# Side-chain replacements in a minibinder against a probable 2-phosphosulfolactate phosphatase

The target, a probable bacterial 2-phosphosulfolactate phosphatase: MDIQILELLDGARRARGLTVVIDVFRAFSLEAWLFARGAASIFAVGAESEARRLKAEHPGAVLIGERGGAILPGFDFGNSPSQTRGADFRGKTVIHTTSAGTQGLAAASGAAEIVAGSLVNAAATARYIRSRDPERVSLVAMGLAGVSGTPEDRLCARCIAARLRGETLDMERELAAVRADPEGRKFFDPARQDVFPEDDFWMCVDADRFDFVIRAQRLGDGLFRMSALAC

The starting minibinder, 82 residues long: MSEPELWRAIYRYYALIPLKLRKRIRRAGYDGDIGDAEELIRRKIRILERLIRDPSISPRDREILRRYLEKYREAYREFRRR

In silico complex, binder last:
């Protein structure tokens, strides 16, 4: 099994084999939490206009998306796992606009199979990879906007790679580094709790919480159907 | 303690428990997310109380679990006072 850690949009374009597109803060952590809350399926969409078109086709769907952390006008929720609690997702379709996450899914056009990864399902993702026994695995840390590397996405890629190689990481030290980075610190800024609540940090770094992988089925340019598979 | 503060305690304390012990907690009982903070923290307290009494838990791990049980108990008591 050849394991590569790739980064950003350029890394996604080079991805081959079984490809994990990673977005820990917050897109694919949120999707994992939504599946855990009973969502039946999630449409991952890059364009806001396409998300609104899909909502017209699926009027009962929950519309989730953000701009700069804030909920988009007319959407039901932003990309916050803590701010979606209390809503009923059982059996629901979700339409989820993402930026870096969906761009990574779309850019991985050379992949044989695409899954979405985060820390919350990292062990399940590794178990799925083992069960498929691919010749090549690409672990793509999407980073900020697909153009600037981040420690949390790198950590998720390293967690999955370490499990596949029979290695361990010092998770306390790694999470301390994630918390200290500007992308982690934003969740602890008292002035930004309305868009980056502290609860989201703790929910997104809760490693190995869920026992499912998130598979991505390409439906069109910038449009994917995401589904959870127990592992 | 307000309900938002109770949610924060629930997520924060769980994420800080060593990963190996979080796996034991999941095996010992349901610790999934529900939309009711008071019910969820009661479930976590019950799970920790049961796990601490499990003879297969090492004395060191039992002491760690006791520390988190007390954090959850204190958070719940402070929530109830409001």
């Amino acid at each position: 099994m050849d394991i590569q850690i790739l980064e950003l949009l350029d890394g996604a374009r080079r991805a081959r084999g079984l490809t994990v597109v990673i977005d820990v803060f917050r897109a694919f952590s949120l999707e994992a939490w939504l599946f855990a809350r009973g969502a039946a399926s999630i449409f991952a969409v890059g364009a806001e206009s396409e998300a609104r078109r899909l909502k017209a086709e699926h009027p009962g769907a929950v519309l989730i998306g953000e701009r700069g952390g804030a909920i988009l006008p007319g959407f039901d929720f932003g990309n916050s796992p803590s701010q979606t609690r209390g809503a009923d997702f059982r059996g629901k379709t979700v339409i989820h606009t993402t930026s870096a996450g969906t761009q990574g899914l779309a850019a991985a056009s050379g992949a044989a199979e695409i899954v979405a990864g985060s820390l919350v399902n990292a062990a399940a993702t590794a178990r799925y990879i083992r069960s498929r026994d691919p010749e090549r695995v690409s672990l793509v840390a999407m980073g900020l906007a697909g153009v600037s590397g981040t420690p949390e996405d790198r950590l998720c890629a390293r967690c999955i790679a370490a499990r596949l190689r029979g290695e361990t990481l010092d998770m306390e030290r790694e999470l301390a580094a994630v918390r200290a980075d500007p992308e982690g610190r934003k969740f602890f800024d008292p002035a930004r709790q309305d868009v980056f609540p502290e609860d989201d940090f703790w929910m997104c770094v809760d490693a190995d919480r869920f026992d499912f992988v998130i598979r991505a089925q390409r439906l069109g340019d910038g449009l994917f159907r995401m589904s959870a598979l127990a592992c | 303690m307000s309900e938002p503060e109770l949610w924060r305690a629930i997520y924060r304390y769980y994420a800080l428990i060593p990963l190996k012990l979080r796996k034991r907690i999941r095996r010992a009982g349901y610790d999934g997310d529900i939309g009711d903070a008071e019910e969820l923290i009661r479930r976590k307290i019950r799970i920790l109380e049961r796990l601490i009494r499990d003879p297969s838990i090492s004395p060191r791990d039992r002491e760690i679990l006791r520390r988190y049980l007390e954090k959850y108990r204190e958070a719940y008591r402070e929530f109830r006072r409001r």

The site on the target combines acidic residues (Glu198, Asp199, Asp206, Asp208) with nonpolar side chains (Trp33, Trp202, Met203) and arginines (Arg37, Arg85, Arg209). The binder meets it mainly through helices 1 and 2 and the following loop.

All structures and outcomes here are computed, with each verdict coming from a model's score for the predicted interface rather than from an experiment. Each trial is compared with the parent sequence, the best design up to that point.

## Y11Q+R12H

Q: What happens when Tyr11 and Arg12, in the binder's first helix, become glutamine and histidine?

A: The result is a large predicted loss. Tyr11 lies against target Arg85, Asp199 and Met203, and Arg12 against target Trp202. Smaller side chains may cover that surface poorly, but the variant cannot be placed reliably, and neither replacement can be blamed alone.

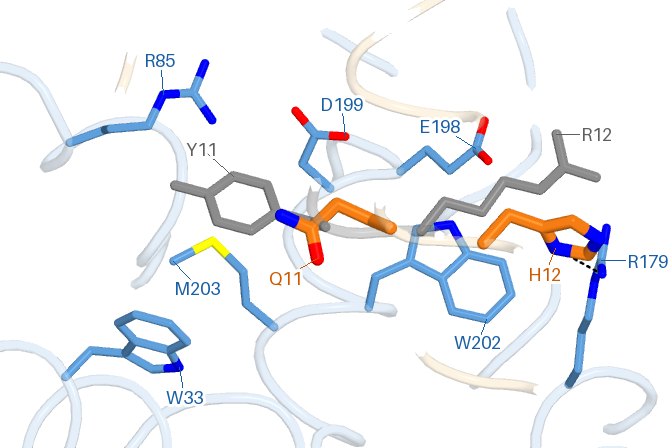
Y11Q+R12H, with old side chains in gray, new ones in orange, and target residues including Arg85, Asp199, Trp202 and Met203 in blue. Dashes in these pictures mark polar contacts in a single prediction; the text counts only contacts that most of the models share.

## D33M

Q: How does methionine fare in place of the binder's loop residue Asp33?

A: It is predicted to destabilize the complex greatly. Asp33 rests on target Trp33 and forms a salt bridge with target Arg37. Uncharged methionine cannot make that bridge, which may be why no dependable arrangement emerges.

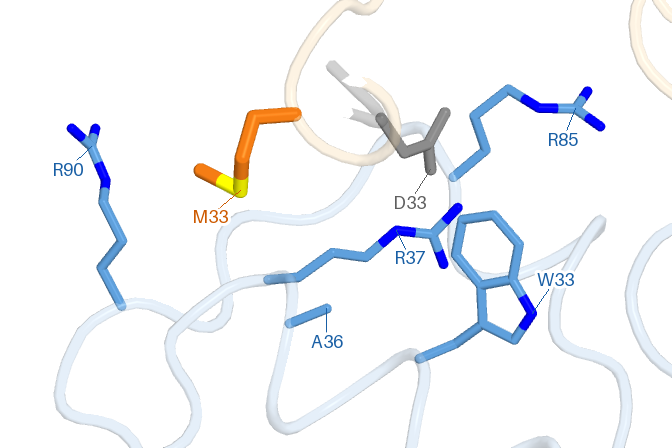
D33M with target Trp33, Arg37 and Arg85.

## R12W

Q: What if the binder's Arg12 becomes tryptophan?

A: The variant is predicted to bind far worse. Arginine lays a flexible chain against target Trp202. A rigid double ring may not fit the same space, though the variant's placement is too uncertain to tell.

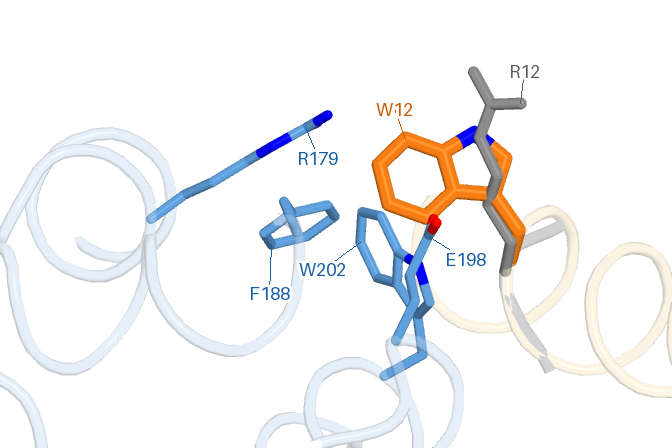
R12W, overlaid on the parent structure, with target Arg179, Phe188 and Trp202.

## R22L

Q: What does leucine do in place of Arg22, in the binder's second helix?

A: It is far inferior by the score. Arg22 makes a salt bridge to target Asp206 and a hydrogen bond to the backbone of target Ala207. Leucine's hydrocarbon side chain can do neither, a likely reason the modelled complex becomes unreliable.

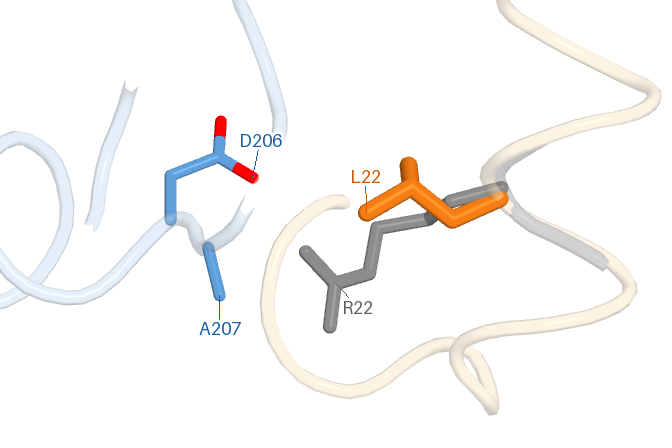
R22L, overlaid on the parent structure, with target Asp206 and Ala207.

## R8T

Q: What follows when Arg8, in the binder's first helix, becomes threonine?

A: A large predicted gain follows, and R8T enters the parent sequence. Arg8 forms salt bridges with target Glu198 and Asp199, whereas Thr8 keeps contact with Glu198 and hydrogen-bonds to Asp199. Binder Tyr11 also gains a hydrogen bond to target Arg85, suggesting that the shorter side chain lets the helix seat better.

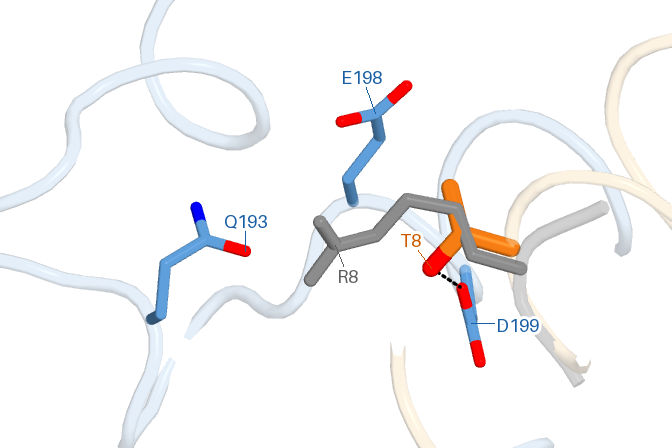
R8T with target Gln193, Glu198 and Asp199.

## R22K

Q: How does lysine compare with arginine at binder position 22?

A: The variant is predicted to bind more tightly, so R22K is carried forward. Lysine preserves the bonds to target Asp206 and the Ala207 backbone. Meanwhile, binder Ala15 comes against target Asp206, and binder Arg26 gains a salt bridge to target Asp211. The smaller charged tip may allow a closer fit nearby.

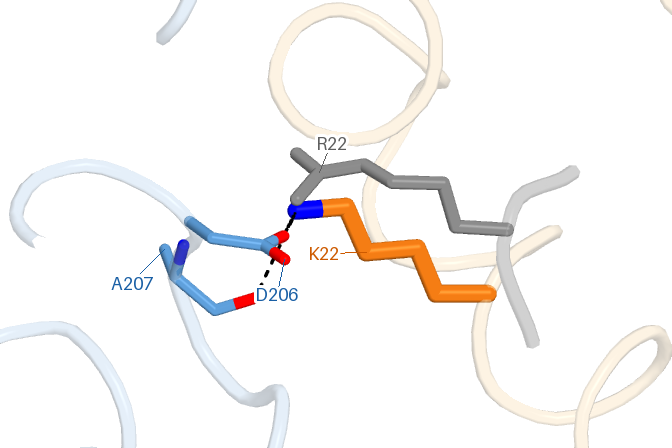
R22K with target Asp206 and Ala207.

## L19F+K22I

Q: What if Leu19 and Lys22, in the binder's second helix, become phenylalanine and isoleucine?

A: Together they are predicted to destabilize the complex severely. Leu19 nestles against target Met171, Ala207 and Asp208, while Lys22 pairs with target Asp206. The new contacts are uncertain. Losing the charge echoes R22L, but the bulkier ring could also contribute.

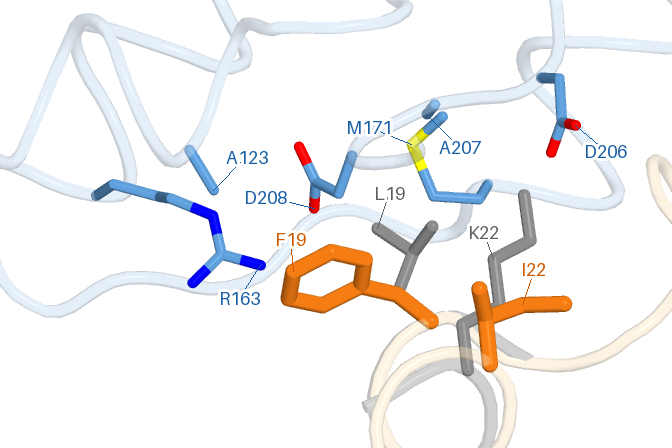
L19F+K22I, overlaid on the parent structure, with target Met171, Asp206, Ala207 and Asp208.

## T8R+D36K

Q: What comes of returning binder Thr8 to arginine while loop residue Asp36 becomes lysine?

A: This design is predicted to bind far more weakly. It gives up the threonine that hydrogen-bonds to target Asp199, and its position on the target is unresolved. Asp36 has no consistent target partner, so the contacts do not explain any effect of reversing its charge.

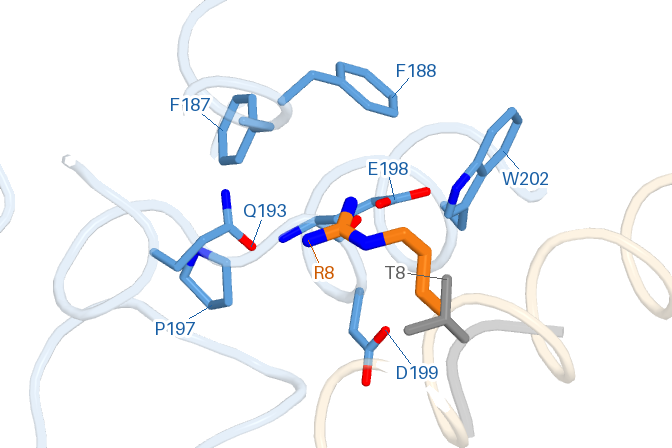
T8R, overlaid on the parent structure, with target Glu198, Asp199 and Trp202.

## R12F

Q: How does phenylalanine fare in place of binder Arg12?

A: It brings a large predicted loss. No trustworthy arrangement replaces arginine's contact with target Trp202. Taken with R12W, this suggests that the position prefers a flexible, positive side chain, despite its aromatic neighbor.

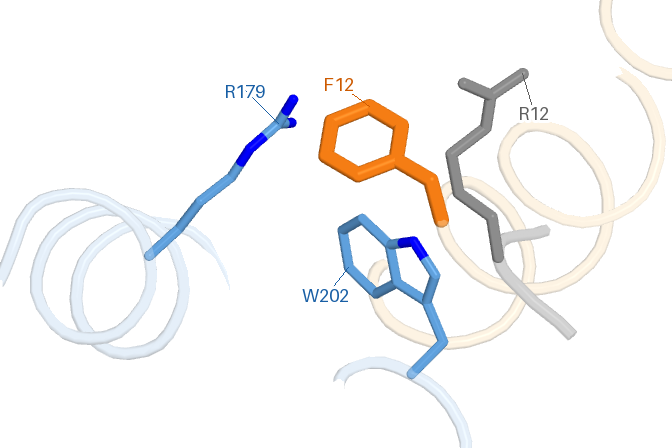
R12F with target Arg179 and Trp202.

## D33A

Q: What happens when the binder's Asp33 becomes alanine?

A: The variant is predicted to bind worse. Alanine loses both the contact with target Trp33 and the salt bridge to target Arg37. A new bridge between binder Asp31 and target Arg209 apparently does not make up the difference.

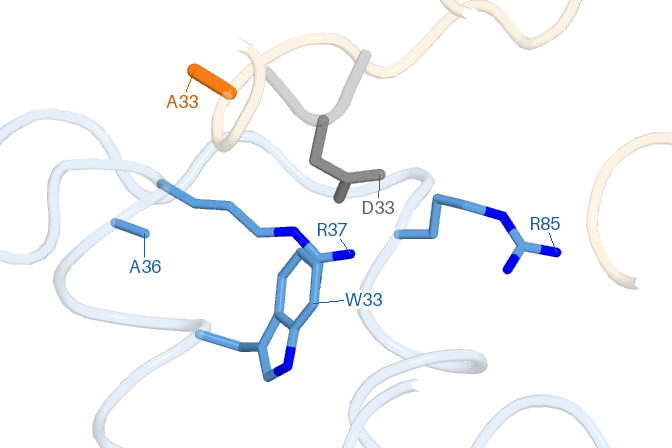
D33A with target Trp33, Ala36 and Arg37.

## L19S+K22R

Q: What if binder Leu19 becomes serine and Lys22 returns to arginine?

A: By the score, the pair is far inferior. Ser19 trades leucine's packing for a hydrogen bond to target Asp208, while Arg22 retains the bonds to target Asp206 and Ala207. Binder Arg26 loses its bridge to target Asp211, although a potential repulsion between binder Lys44 and target Arg209 also disappears. The gap exceeds that seen between arginine and lysine alone, so L19S probably adds to the cost.

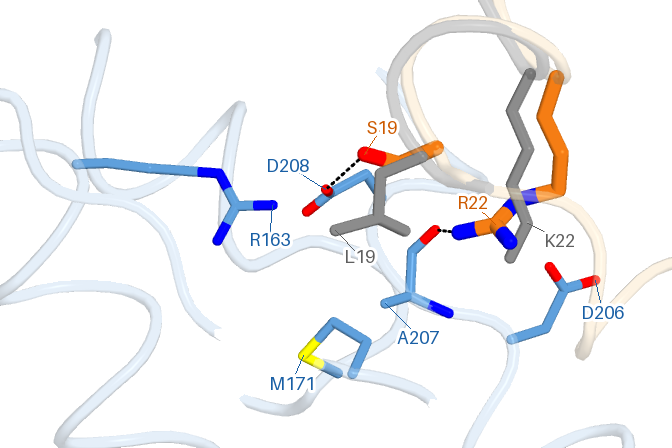
L19S+K22R with target Met171, Asp206, Ala207 and Asp208.

## T8K

Q: What does lysine do in place of binder Thr8?

A: The predicted loss is large. Lys8 still touches target Glu198 and adds a salt bridge to it, but the hydrogen bond to target Asp199 is gone. Compact fit seems to matter more here than opposite charge.

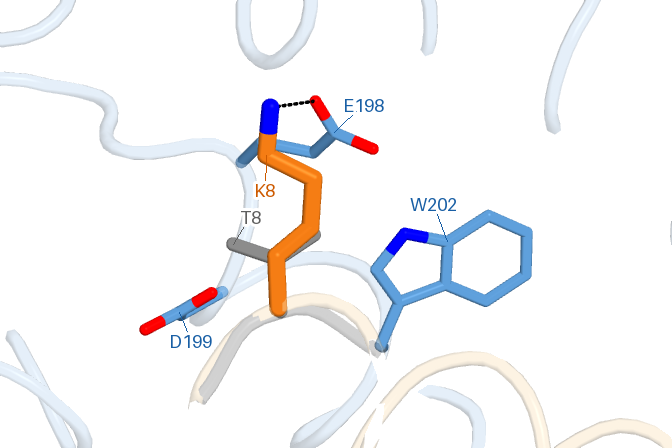
T8K with target Glu198, Asp199 and Trp202.

## T8R

Q: How does arginine fare at binder position 8 as the only replacement?

A: This variant is predicted to bind more weakly. Like lysine, arginine bridges to target Glu198 and forfeits threonine's hydrogen bond to target Asp199. The drop is smaller than with T8R+D36K, implying that D36K does some harm in that pair.

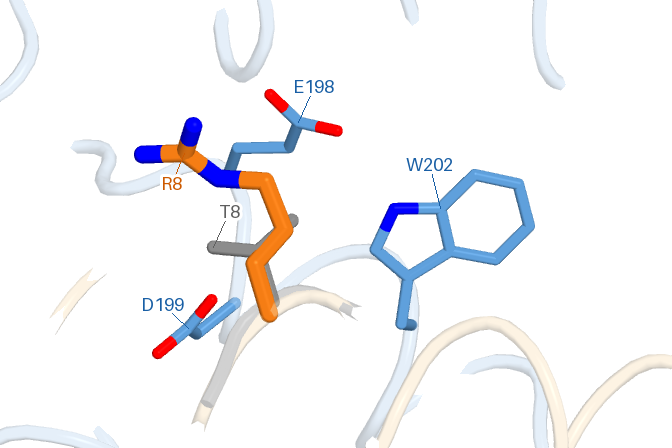
T8R with target Glu198, Asp199 and Trp202.

## L16E

Q: What follows when Leu16, in the binder's first helix, becomes glutamate?

A: The replacement is predicted to destabilize the complex. Leucine sits against target Trp202, which glutamate only grazes. A charged carboxylate is probably a poorer partner for that largely nonpolar ring.

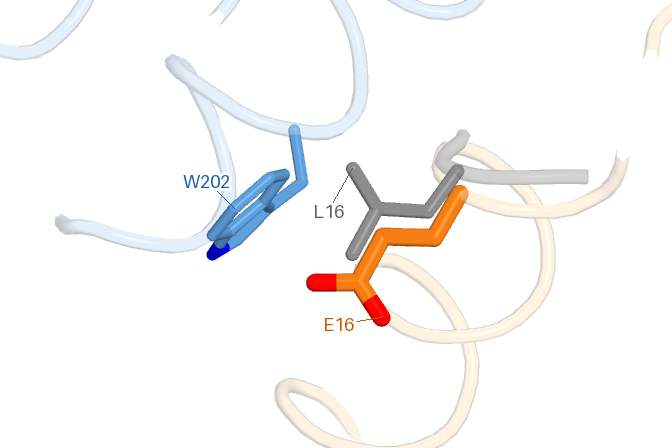
L16E with target Trp202.

## R12K+G32T

Q: What if binder Arg12 becomes lysine and loop residue Gly32 becomes threonine?

A: The pair is predicted to stabilize the complex, and both join the parent sequence. Lys12 maintains the contact with target Trp202, and Thr32, like glycine, only brushes target Arg209. New packing appears elsewhere, with binder Tyr11 on target Trp33 and binder Ile34 on target Arg37. A small repositioning may be responsible, but neither replacement can take sole credit.

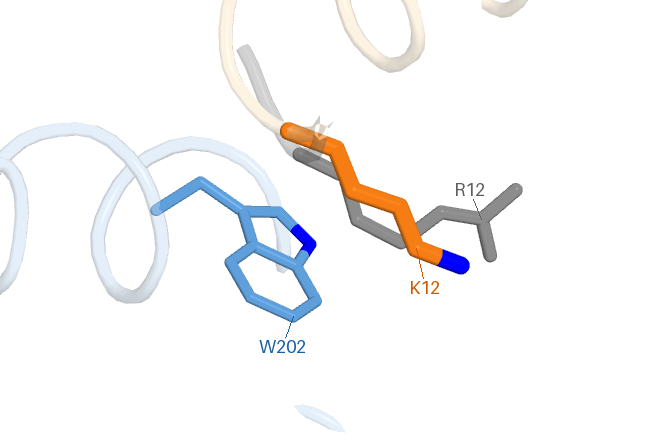
R12K with target Trp202.

## W7Q+A15K

Q: What happens when Trp7 and Ala15, in the binder's first helix, become glutamine and lysine?

A: The design is predicted to bind much worse. Trp7 leans on target Arg85, and Ala15 tucks against target Trp202 and Asp206. The variant has no reliable placement, and the missing ring, crowding by lysine, or both could be the cause.

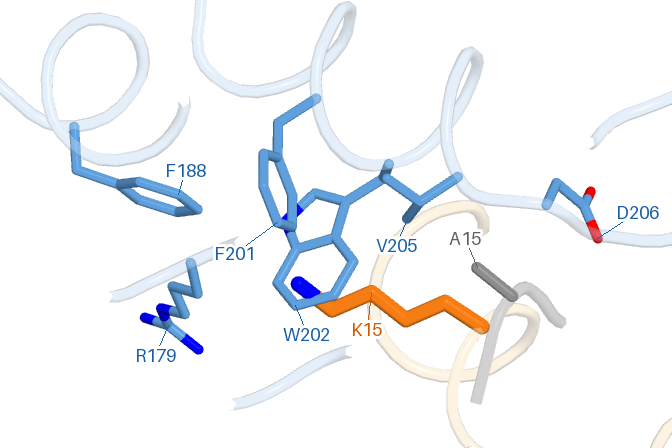
A15K, overlaid on the parent structure, with target Trp202, Val205 and Asp206.

## R8T+R12K+R22K+G32T

The best design overall, far superior to the start by the score: MSEPELWTAIYKYYALIPLKLKKRIRRAGYDTDIGDAEELIRRKIRILERLIRDPSISPRDREILRRYLEKYREAYREFRRR

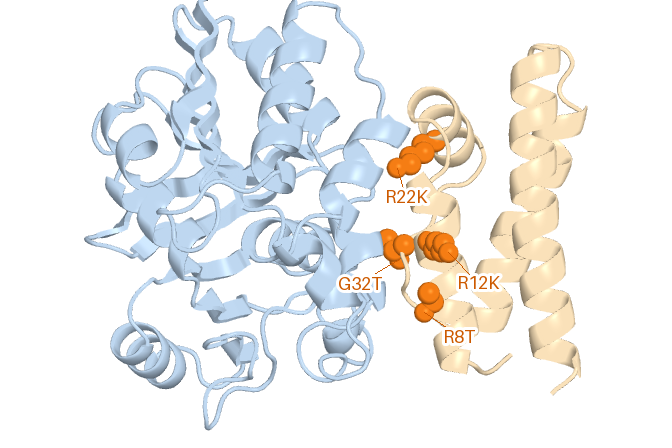
The final complex, with the target in pale blue, the binder in pale orange, and the side chains of R8T+R12K+R22K+G32T as orange spheres.

## What this target wants from a binder

On binder helix 1, the predictions favor a short hydrogen-bonding threonine at position 8, facing target Glu198 and Asp199. Around target Trp202, they favor flexible, positive lysine or arginine at binder position 12 and nonpolar leucine at 16. The best design also keeps aromatic Trp7 and Tyr11 against target Arg85, and a small Ala15, though these are varied only in pairs.

On helix 2, the predictions favor a positive residue at 22, preferably lysine, for target Asp206. Binder Leu19 appears to supply useful packing, and binder Arg26 reaches target Asp211. In the loop, aspartate is favored at 33, against target Trp33 and Arg37.

The predictions discourage long positive side chains at binder position 8, aromatic rings at 12, glutamate at 16, and nonpolar replacements at 22 or 33.